Client: The target is a DUF2750 domain-containing protein from Bacillota: MRRYAYLKEPIKTNKKDYIYKIMLYQTKKDGVYLFMYCKKDAVQCSFDYWYKTVEDVYEDWNDLVNEKGWISIDDPLPYCQHDAFLPIRVKGRDIGEPQWGKLEILENGKWKEYISD

The starting nanobody is: EVQLVESGGGLVQPGGSLRLSCAASGFTFSSFDMSWVRQAPGKGLEWIGRIKNDGSANYNPSLKSLVTISRDNSKNTLYLQMNSLRAEDTATYYCARLKKGARPYGNLEESYYDYWGQGTTVTVSS

In silico complex, binder last:
């Protein structure tokens, strides 16, 4: 299960960037990932945390989330990146031969090279 | 004066467990968030996790299966439980106090911490 939210105010990071939006990804049995995004239109996160429960995420972040609250988003497709707002994967991961550092995006039923910024 | 003193380091076999302690004094421990940070020989600092004054915590995802952070505010003590230790977990382990108002976002930022312990060394060796 995934939910994302925009922040009331951007939060300055230790790398001179600002966090504009966050996403929580609740796994079945392996806790919750929190992804932090340094652009409003970012596809993939810049930073991540792990929490034991969704309630722990809410305790840290609910007072920082804007008035629209948390918005549901679909779970990632098989082999796709959990932090991504688009269907992207590591090339070859679907056949057990991952080419780390090479990403693909699904467009019109076909996988194409994806270059992240 | 603020003091943070780590203890519990030492030699442990691979697959073993170890609990580190950080004794705090000279401030109202229950009012501050705390972090554990480690430094392997010849490497930079690696953030492990942060615990709020109420005991809730968040972690570096790469270490989440290995560590648990806890605190006992009545004893002014911060703990790091480590399990299933590996050779790459050999490091000096530090506790650090977050400045008031610092929030848990982004990776390690040393300027968010105003006091650091001296460190305790953990060696994982067969």
């Amino acid at each position: 299960m995934r939910r994302y939210a925009y922040l009331k105010e951007p939060i300055k990071t230790n790398k001179k960037d600002y966090i504009y939006k966050i996403m929580l990804y609740q796994t079945k049995k392996d806790g919750v990932y929190l992804f932090m995004y340094c652009k409003k239109d970012a596809v993939q996160c810049s930073f991540d945390y792990w929490y034991k429960t969704v309630e722990d995420v809410y305790e840290d972040w609910n007072d920082l989330v804007n008035e629209k609250g948390w918005i549901s988003i679909d779970d990632p497709l098989p082999y796709c990146q959990h932090d991504a707002f688009l269907p992207i994967r590591v090339k070859g991961r679907d056949i057990g031969e991952p080419q780390w550092g090479k990403l693909e995006i699904l467009e019109n039923g076909k996988w194409k090279e994806y270059i992240s910024d | 004066e603020v003091q943070l003193v780590e203890s519990g380091g030492g030699l442990v076999q691979p697959g073993g467990s170890l609990r580190l302690s950080c004794a705090a004094s000279g401030f109202t421990f229950s009012s501050f968030d705390m972090s554990w940070v480690r430094q392997a020989p010849g490497k930079g600092l690696e953030w492990i996790g942060r615990i709020k004054n109420d005991g809730s915590a968040n972690y570096n995802p790469s270490l989440k299966s290995l560590v648990t952070i806890s605190r006992d505010n009545s004893k002014n003590t911060l703990y790091l439980q480590m399990n299933s230790l590996r050779a790459e977990d050999t490091a000096t382990y530090y506790c650090a106090r977050l400045k008031k108002g610092a929030r848990p976002y982004g990776n390690l930022e040393e300027s968010y911490y105003d006091y650091w312990g001296q460190g305790t060394t953990v060696t994982v060796s067969s």

Consultant: All structures and binding outcomes here are computed predictions, so experiments could tell a different story.

Client: Numbering sequentially along each chain, what does K52→N in the binder's CDR2 do?

Consultant: It scores far below the parent, our best design so far. K52 forms a salt bridge with target D60, and the variant has no reliable predicted placement. Neutral, shorter asparagine probably cannot replace that pairing.

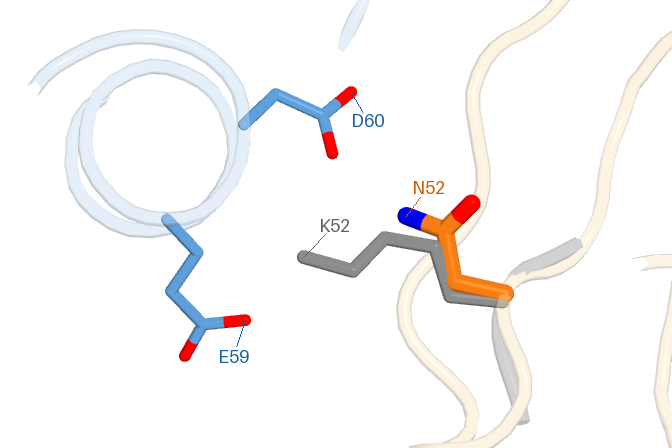
K52→N overlaid on the parent's pose near target E59 and D60, with the old side chain gray, the new orange and target residues blue. The close-ups each come from a single predicted structure, whose polar contacts are dashed; the discussion ignores those that don't recur across predictions.

Client: What about E109→G in CDR3?

Consultant: This variant also scores far below the parent. E109 rests against target N14, while the glycine version cannot be placed with confidence. Removing the side chain may both cost that contact and loosen the loop.

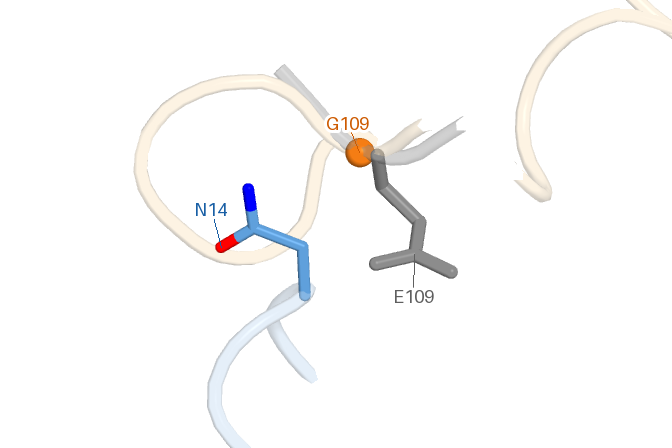
E109→G on the parent's pose, beside target N14.

Client: And L108→N with Y112→N, both in CDR3?

Consultant: Together they score far below the parent. Originally, L108's backbone hydrogen-bonds to target N14, and Y112 bonds to the backbone of target K12. The new pose is uncertain. Two small polar residues may support the loop poorly, but their effects cannot be separated.

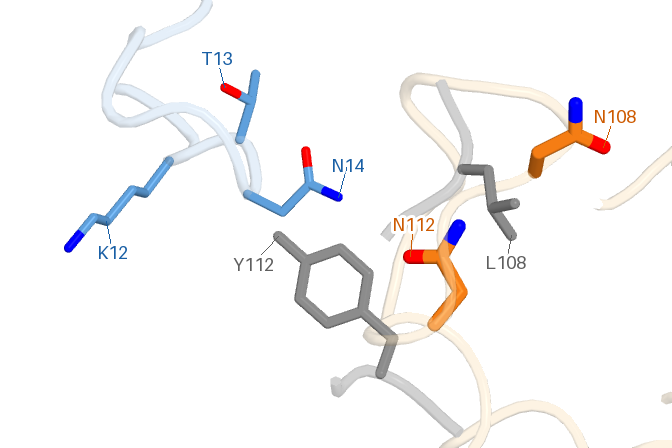
L108→N and Y112→N with target K12, T13 and N14.

Client: Suppose Y112→L comes with N107→T in the same loop?

Consultant: The score falls far below the parent's. N107 touches target F47 and bonds through its backbone to target N14. Branched threonine may distort that stretch, and leucine lacks Y112's hydroxyl for bonding to target K12. Without a dependable pose, either could be responsible.

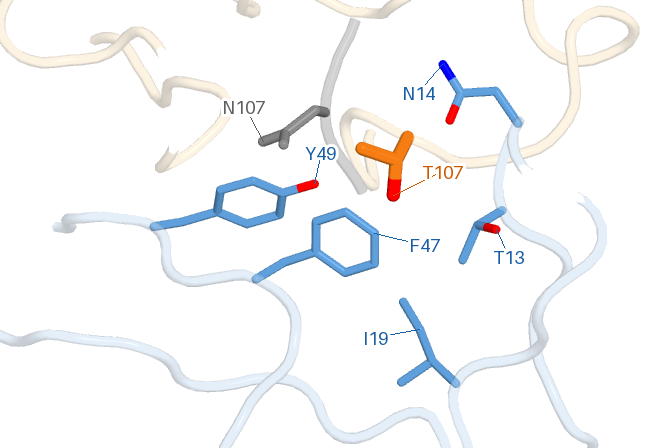
N107→T among target T13, N14, I19, F47 and Y49.

Client: How does A57→V in CDR2 fare?

Consultant: It scores far below the parent. A57 only grazes target Y51, yet the valine variant has no convincing placement. The contacts do not explain this result.

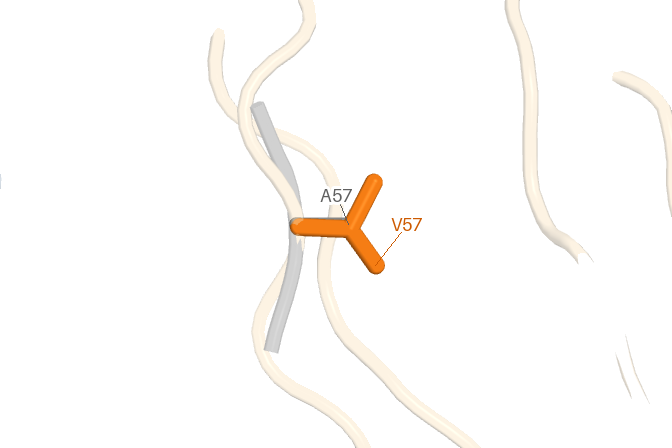
A57→V on the parent's pose, with no target residue close enough to draw.

Client: What about R50→H in CDR2, plus Y105→E and L108→H in CDR3?

Consultant: That combination scores far below the parent. R50 makes a salt bridge with target D60, Y105 lies against target I11 and W61, and L108's backbone bonds to target N14. No clear pose emerges. Histidine probably gives up the salt bridge, while glutamate brings charge to a hydrophobic patch.

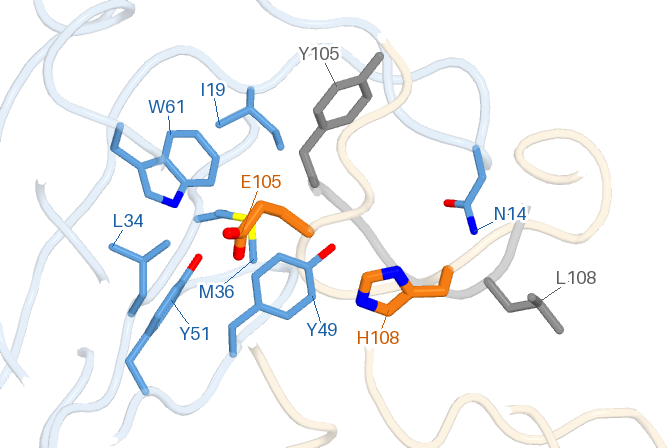
Y105→E and L108→H on the parent's pose, near target N14, I19, Y49 and W61.

Client: And E109→R in CDR3?

Consultant: Arginine scores far below the parent. The glutamate it replaces touches target N14, and the variant's placement is unresolved. Taken with glycine, this suggests a preference for an acidic side chain, although contact with a neutral asparagine does not show why.

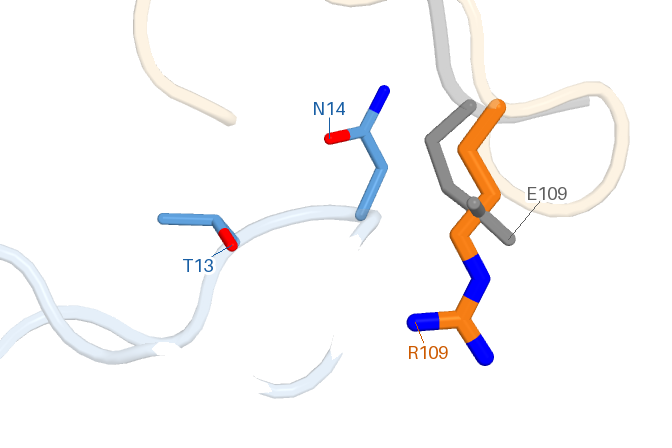
E109→R on the parent's pose, beside target T13 and N14.

Client: What does Y105→P do in that loop?

Consultant: It scores below the parent. Besides touching target I11 and W61, Y105 makes a backbone hydrogen bond to target Y49. The new pose is unreliable, but proline restricts the backbone and lacks an amide hydrogen, so it may disturb the local bonding.

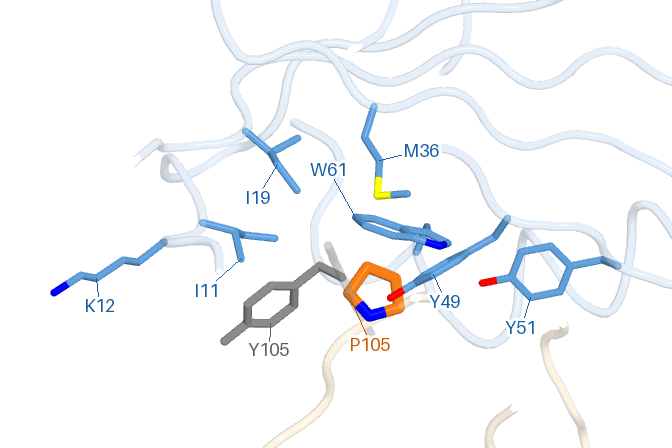
Y105→P on the parent's pose, near target I11, Y49 and W61.

Client: Back in CDR2, how about K52→D?

Consultant: This one scores far below the parent. It replaces the lysine paired with target D60 and yields no trustworthy pose. Aspartate would probably be repelled by target E59 and D60. Like asparagine, it points to a need for positive charge here.

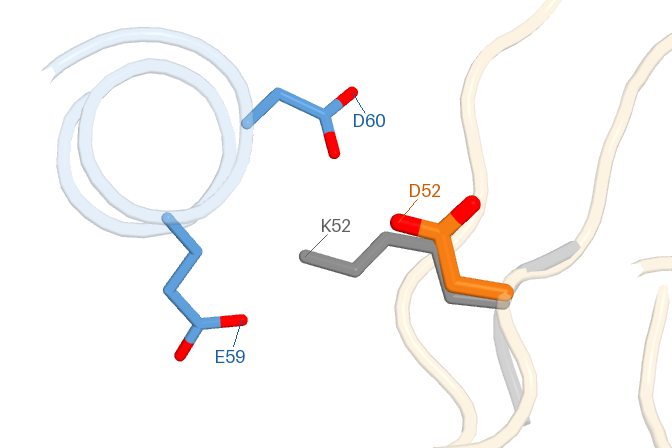
K52→D on the parent's pose, with target E59 and D60.

Client: What happens with Y105→D, G106→I and L108→Y in CDR3?

Consultant: They score far below the parent. The original backbone bonds to target Y49 at positions 105 and 106, and to target N14 at 108. The variant's arrangement is uncertain. Charge beside a hydrophobic patch, or bulk in place of glycine, could disrupt this close approach.

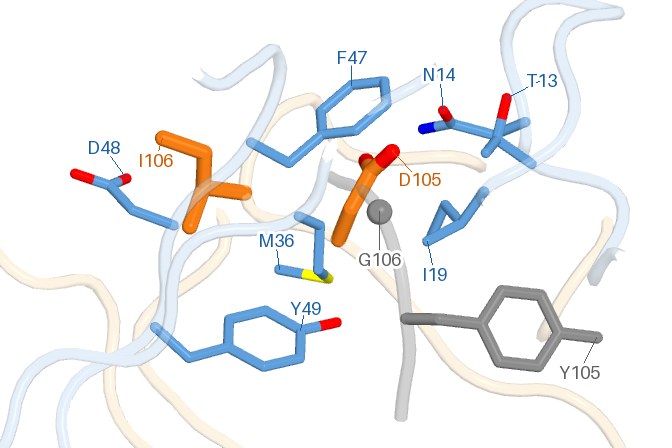
Y105→D and G106→I on the parent's pose, near target M36, F47 and Y49.

Client: And Y59→L in CDR2, with P104→N and E109→T in CDR3?

Consultant: The variant scores far below the parent, which remains the starting design. Y59 lies against target W50, and their backbones hydrogen-bond. P104 brushes target Y49, D60 and W61, and E109 meets target N14. No credible pose results; losing an aromatic ring, loop stiffness or an acid could each contribute.

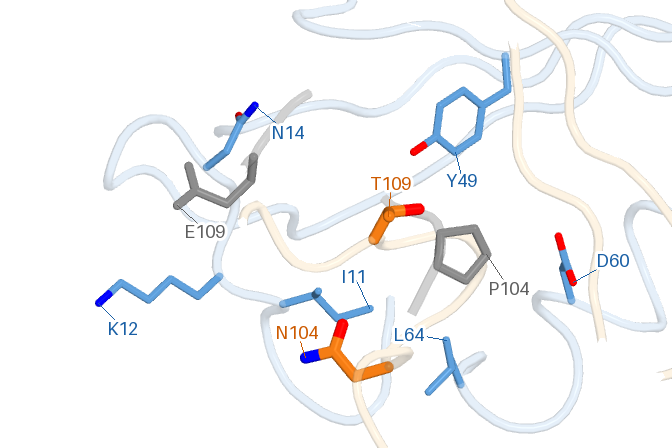
P104→N and E109→T on the parent's pose, near target N14, Y49 and D60.

Client: What about F32→Y in CDR1 with D54→S in CDR2?

Consultant: This pair scores far above the parent, and both mutations carry forward. D54 sits near the like charge of target E59, whereas serine hydrogen-bonds to it. Binder S56 also gains a hydrogen bond to target D56 and binder Y105 a contact with target F47, though binder R103 loses its salt bridge to target D63.

Position 32 has no consistent target contact either way. Relief of repulsion is therefore the likelier explanation, but no variant isolates it.

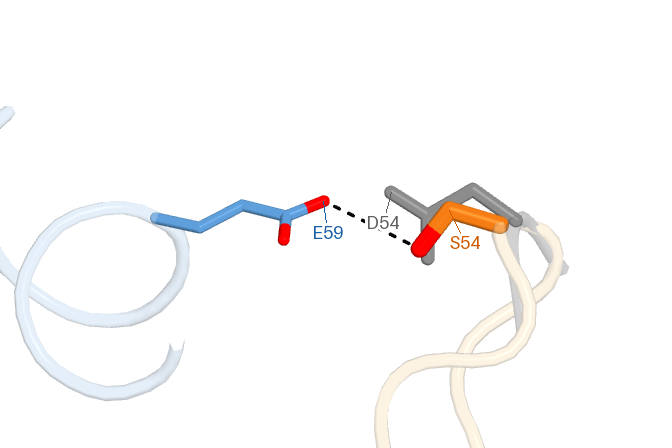
D54→S beside target E59.

Client: On that parent, how does Y105→T in CDR3 do?

Consultant: It scores above the parent and takes its place. Tyrosine here contacts target I11, T13, I19 and F47. Threonine keeps I11, touches target W61 and hydrogen-bonds to the backbone of target K12. Nearby, binder R103 and L108 gain contacts with target I11 and T13 respectively, and binder N107 bonds to target Y49. A compact residue without proline's constraints may let the loop settle better.

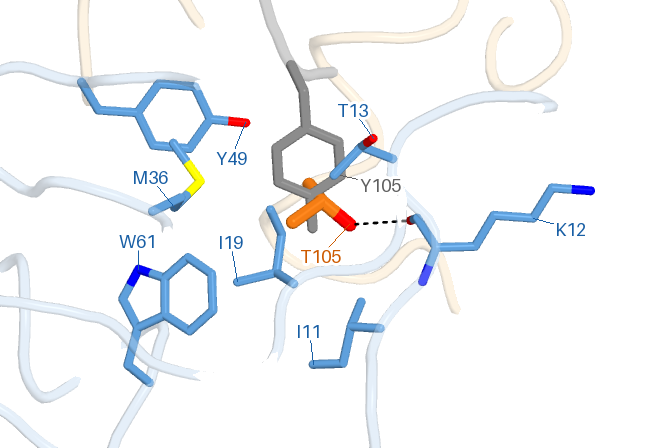
Y105→T near target I11, K12 and W61, with the old binder overlaid on the new pose.

Client: And S54→P and N58→K in CDR2, with L108→I in CDR3?

Consultant: That set scores far below the parent and is dropped. In the parent, S54 bonds to target E59, N58 touches target Y49 and Y51, and L108 nestles against target T13, F47 and Y49. Proline removes the bonding hydroxyl, and the other replacements may fit poorly, but the pose is too uncertain to tell.

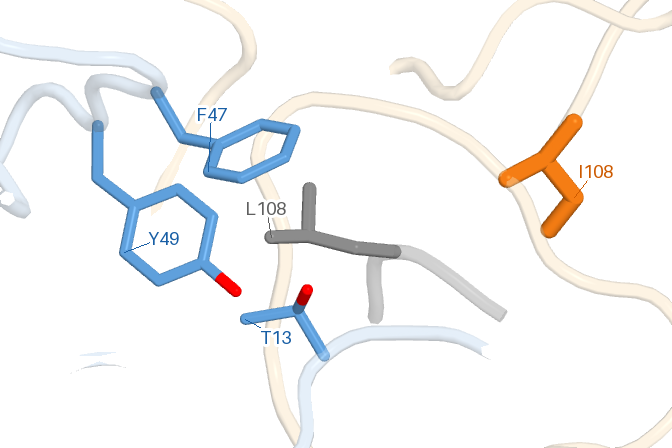
L108→I on the parent's pose, with target T13, F47 and Y49.

Client: What about T105→V, N107→D and E109→D, all in CDR3?

Consultant: The variant scores above the parent and becomes the new one. Valine gives up threonine's bond to target K12 but adds target T13 and I19 to the I11 and W61 contacts. Position 107 trades its interactions with target Y49 for a salt bridge to target K15 and contact with F47. D109 stays acidic and still touches target N14.

Binder R103 moves from target I11 to D60 and W61, while binder K52 loses its salt bridge and packing with target E59. Hydrophobic fit and new charge pairs may outweigh the losses, though no single mutation can take the credit.

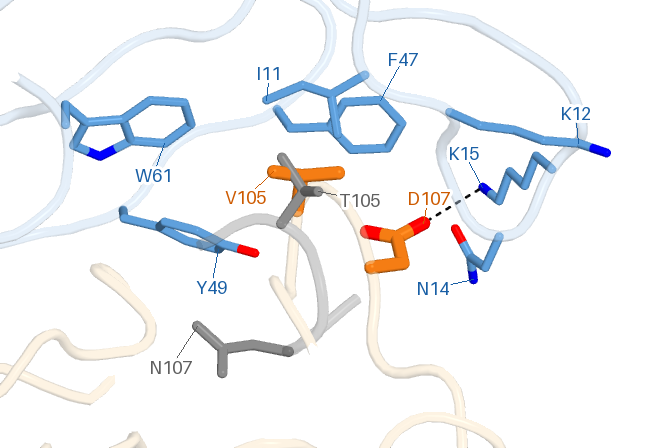
T105→V and N107→D among target I11, K15, F47 and W61.

Client: How about K52→L in CDR2, with D107→G and L108→K in CDR3?

Consultant: Those score far below the parent. L52 touches target E59 but lacks lysine's bond to that residue's backbone and its salt bridge to target D60. Positions 107 and 108 lose their hold on target K15, F47 and N14. The binder shifts: its N58 gains contact with target Y49, but V105 leaves target I11 and W61, and R103 also leaves W61. Both loops appear to lose anchors.

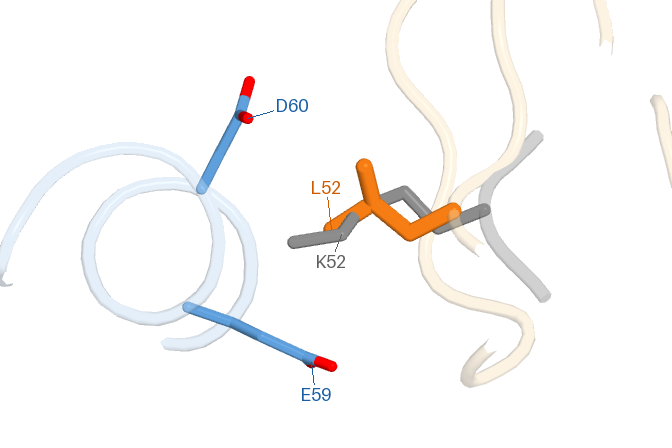
K52→L beside target E59 and D60.

Client: Which design is best overall?

Consultant: The one carrying F32→Y, D54→S, Y105→V, N107→D and E109→D. It scores far above the start, and its interface is confidently predicted. Its sequence is: EVQLVESGGGLVQPGGSLRLSCAASGFTFSSYDMSWVRQAPGKGLEWIGRIKNSGSANYNPSLKSLVTISRDNSKNTLYLQMNSLRAEDTATYYCARLKKGARPVGDLDESYYDYWGQGTTVTVSS

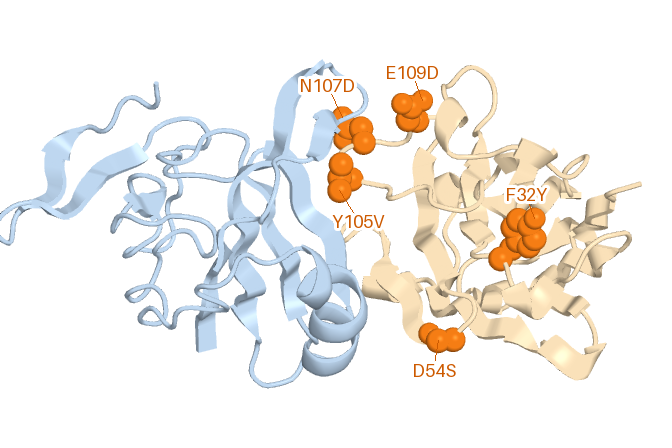
The whole final complex, with the target pale blue, the binder pale orange and side chains that differ from the start as orange spheres.

Client: What does this target want from a binder?

Consultant: The predictions favor positive binder residues R50, K52 and R103 around D60 on the target's acidic helix, with neutral serines at 54 and 56 bonding to target E59 and D56. Binder W47, N58, Y59, P61 and K64 cover the aromatic strand residues Y33, Y49, W50 and Y51 of the target, though no variant tests those binder positions singly.

In CDR3, they favor a compact, uncharged threonine or valine at 105, against target I11 and W61. The best design also has glycine at 106 bonding to target Y49, aspartate at 107 facing target K15, and leucine at 108 and an acid at 109 beside target N14.

They argue against losing the positive charge at 52, valine at 57, proline at 105, and glycine or arginine at 109. Less certainly, since the evidence comes from combined mutations, they disfavor acids at 54 or 105, bulk at 106 and replacing L108 or Y112.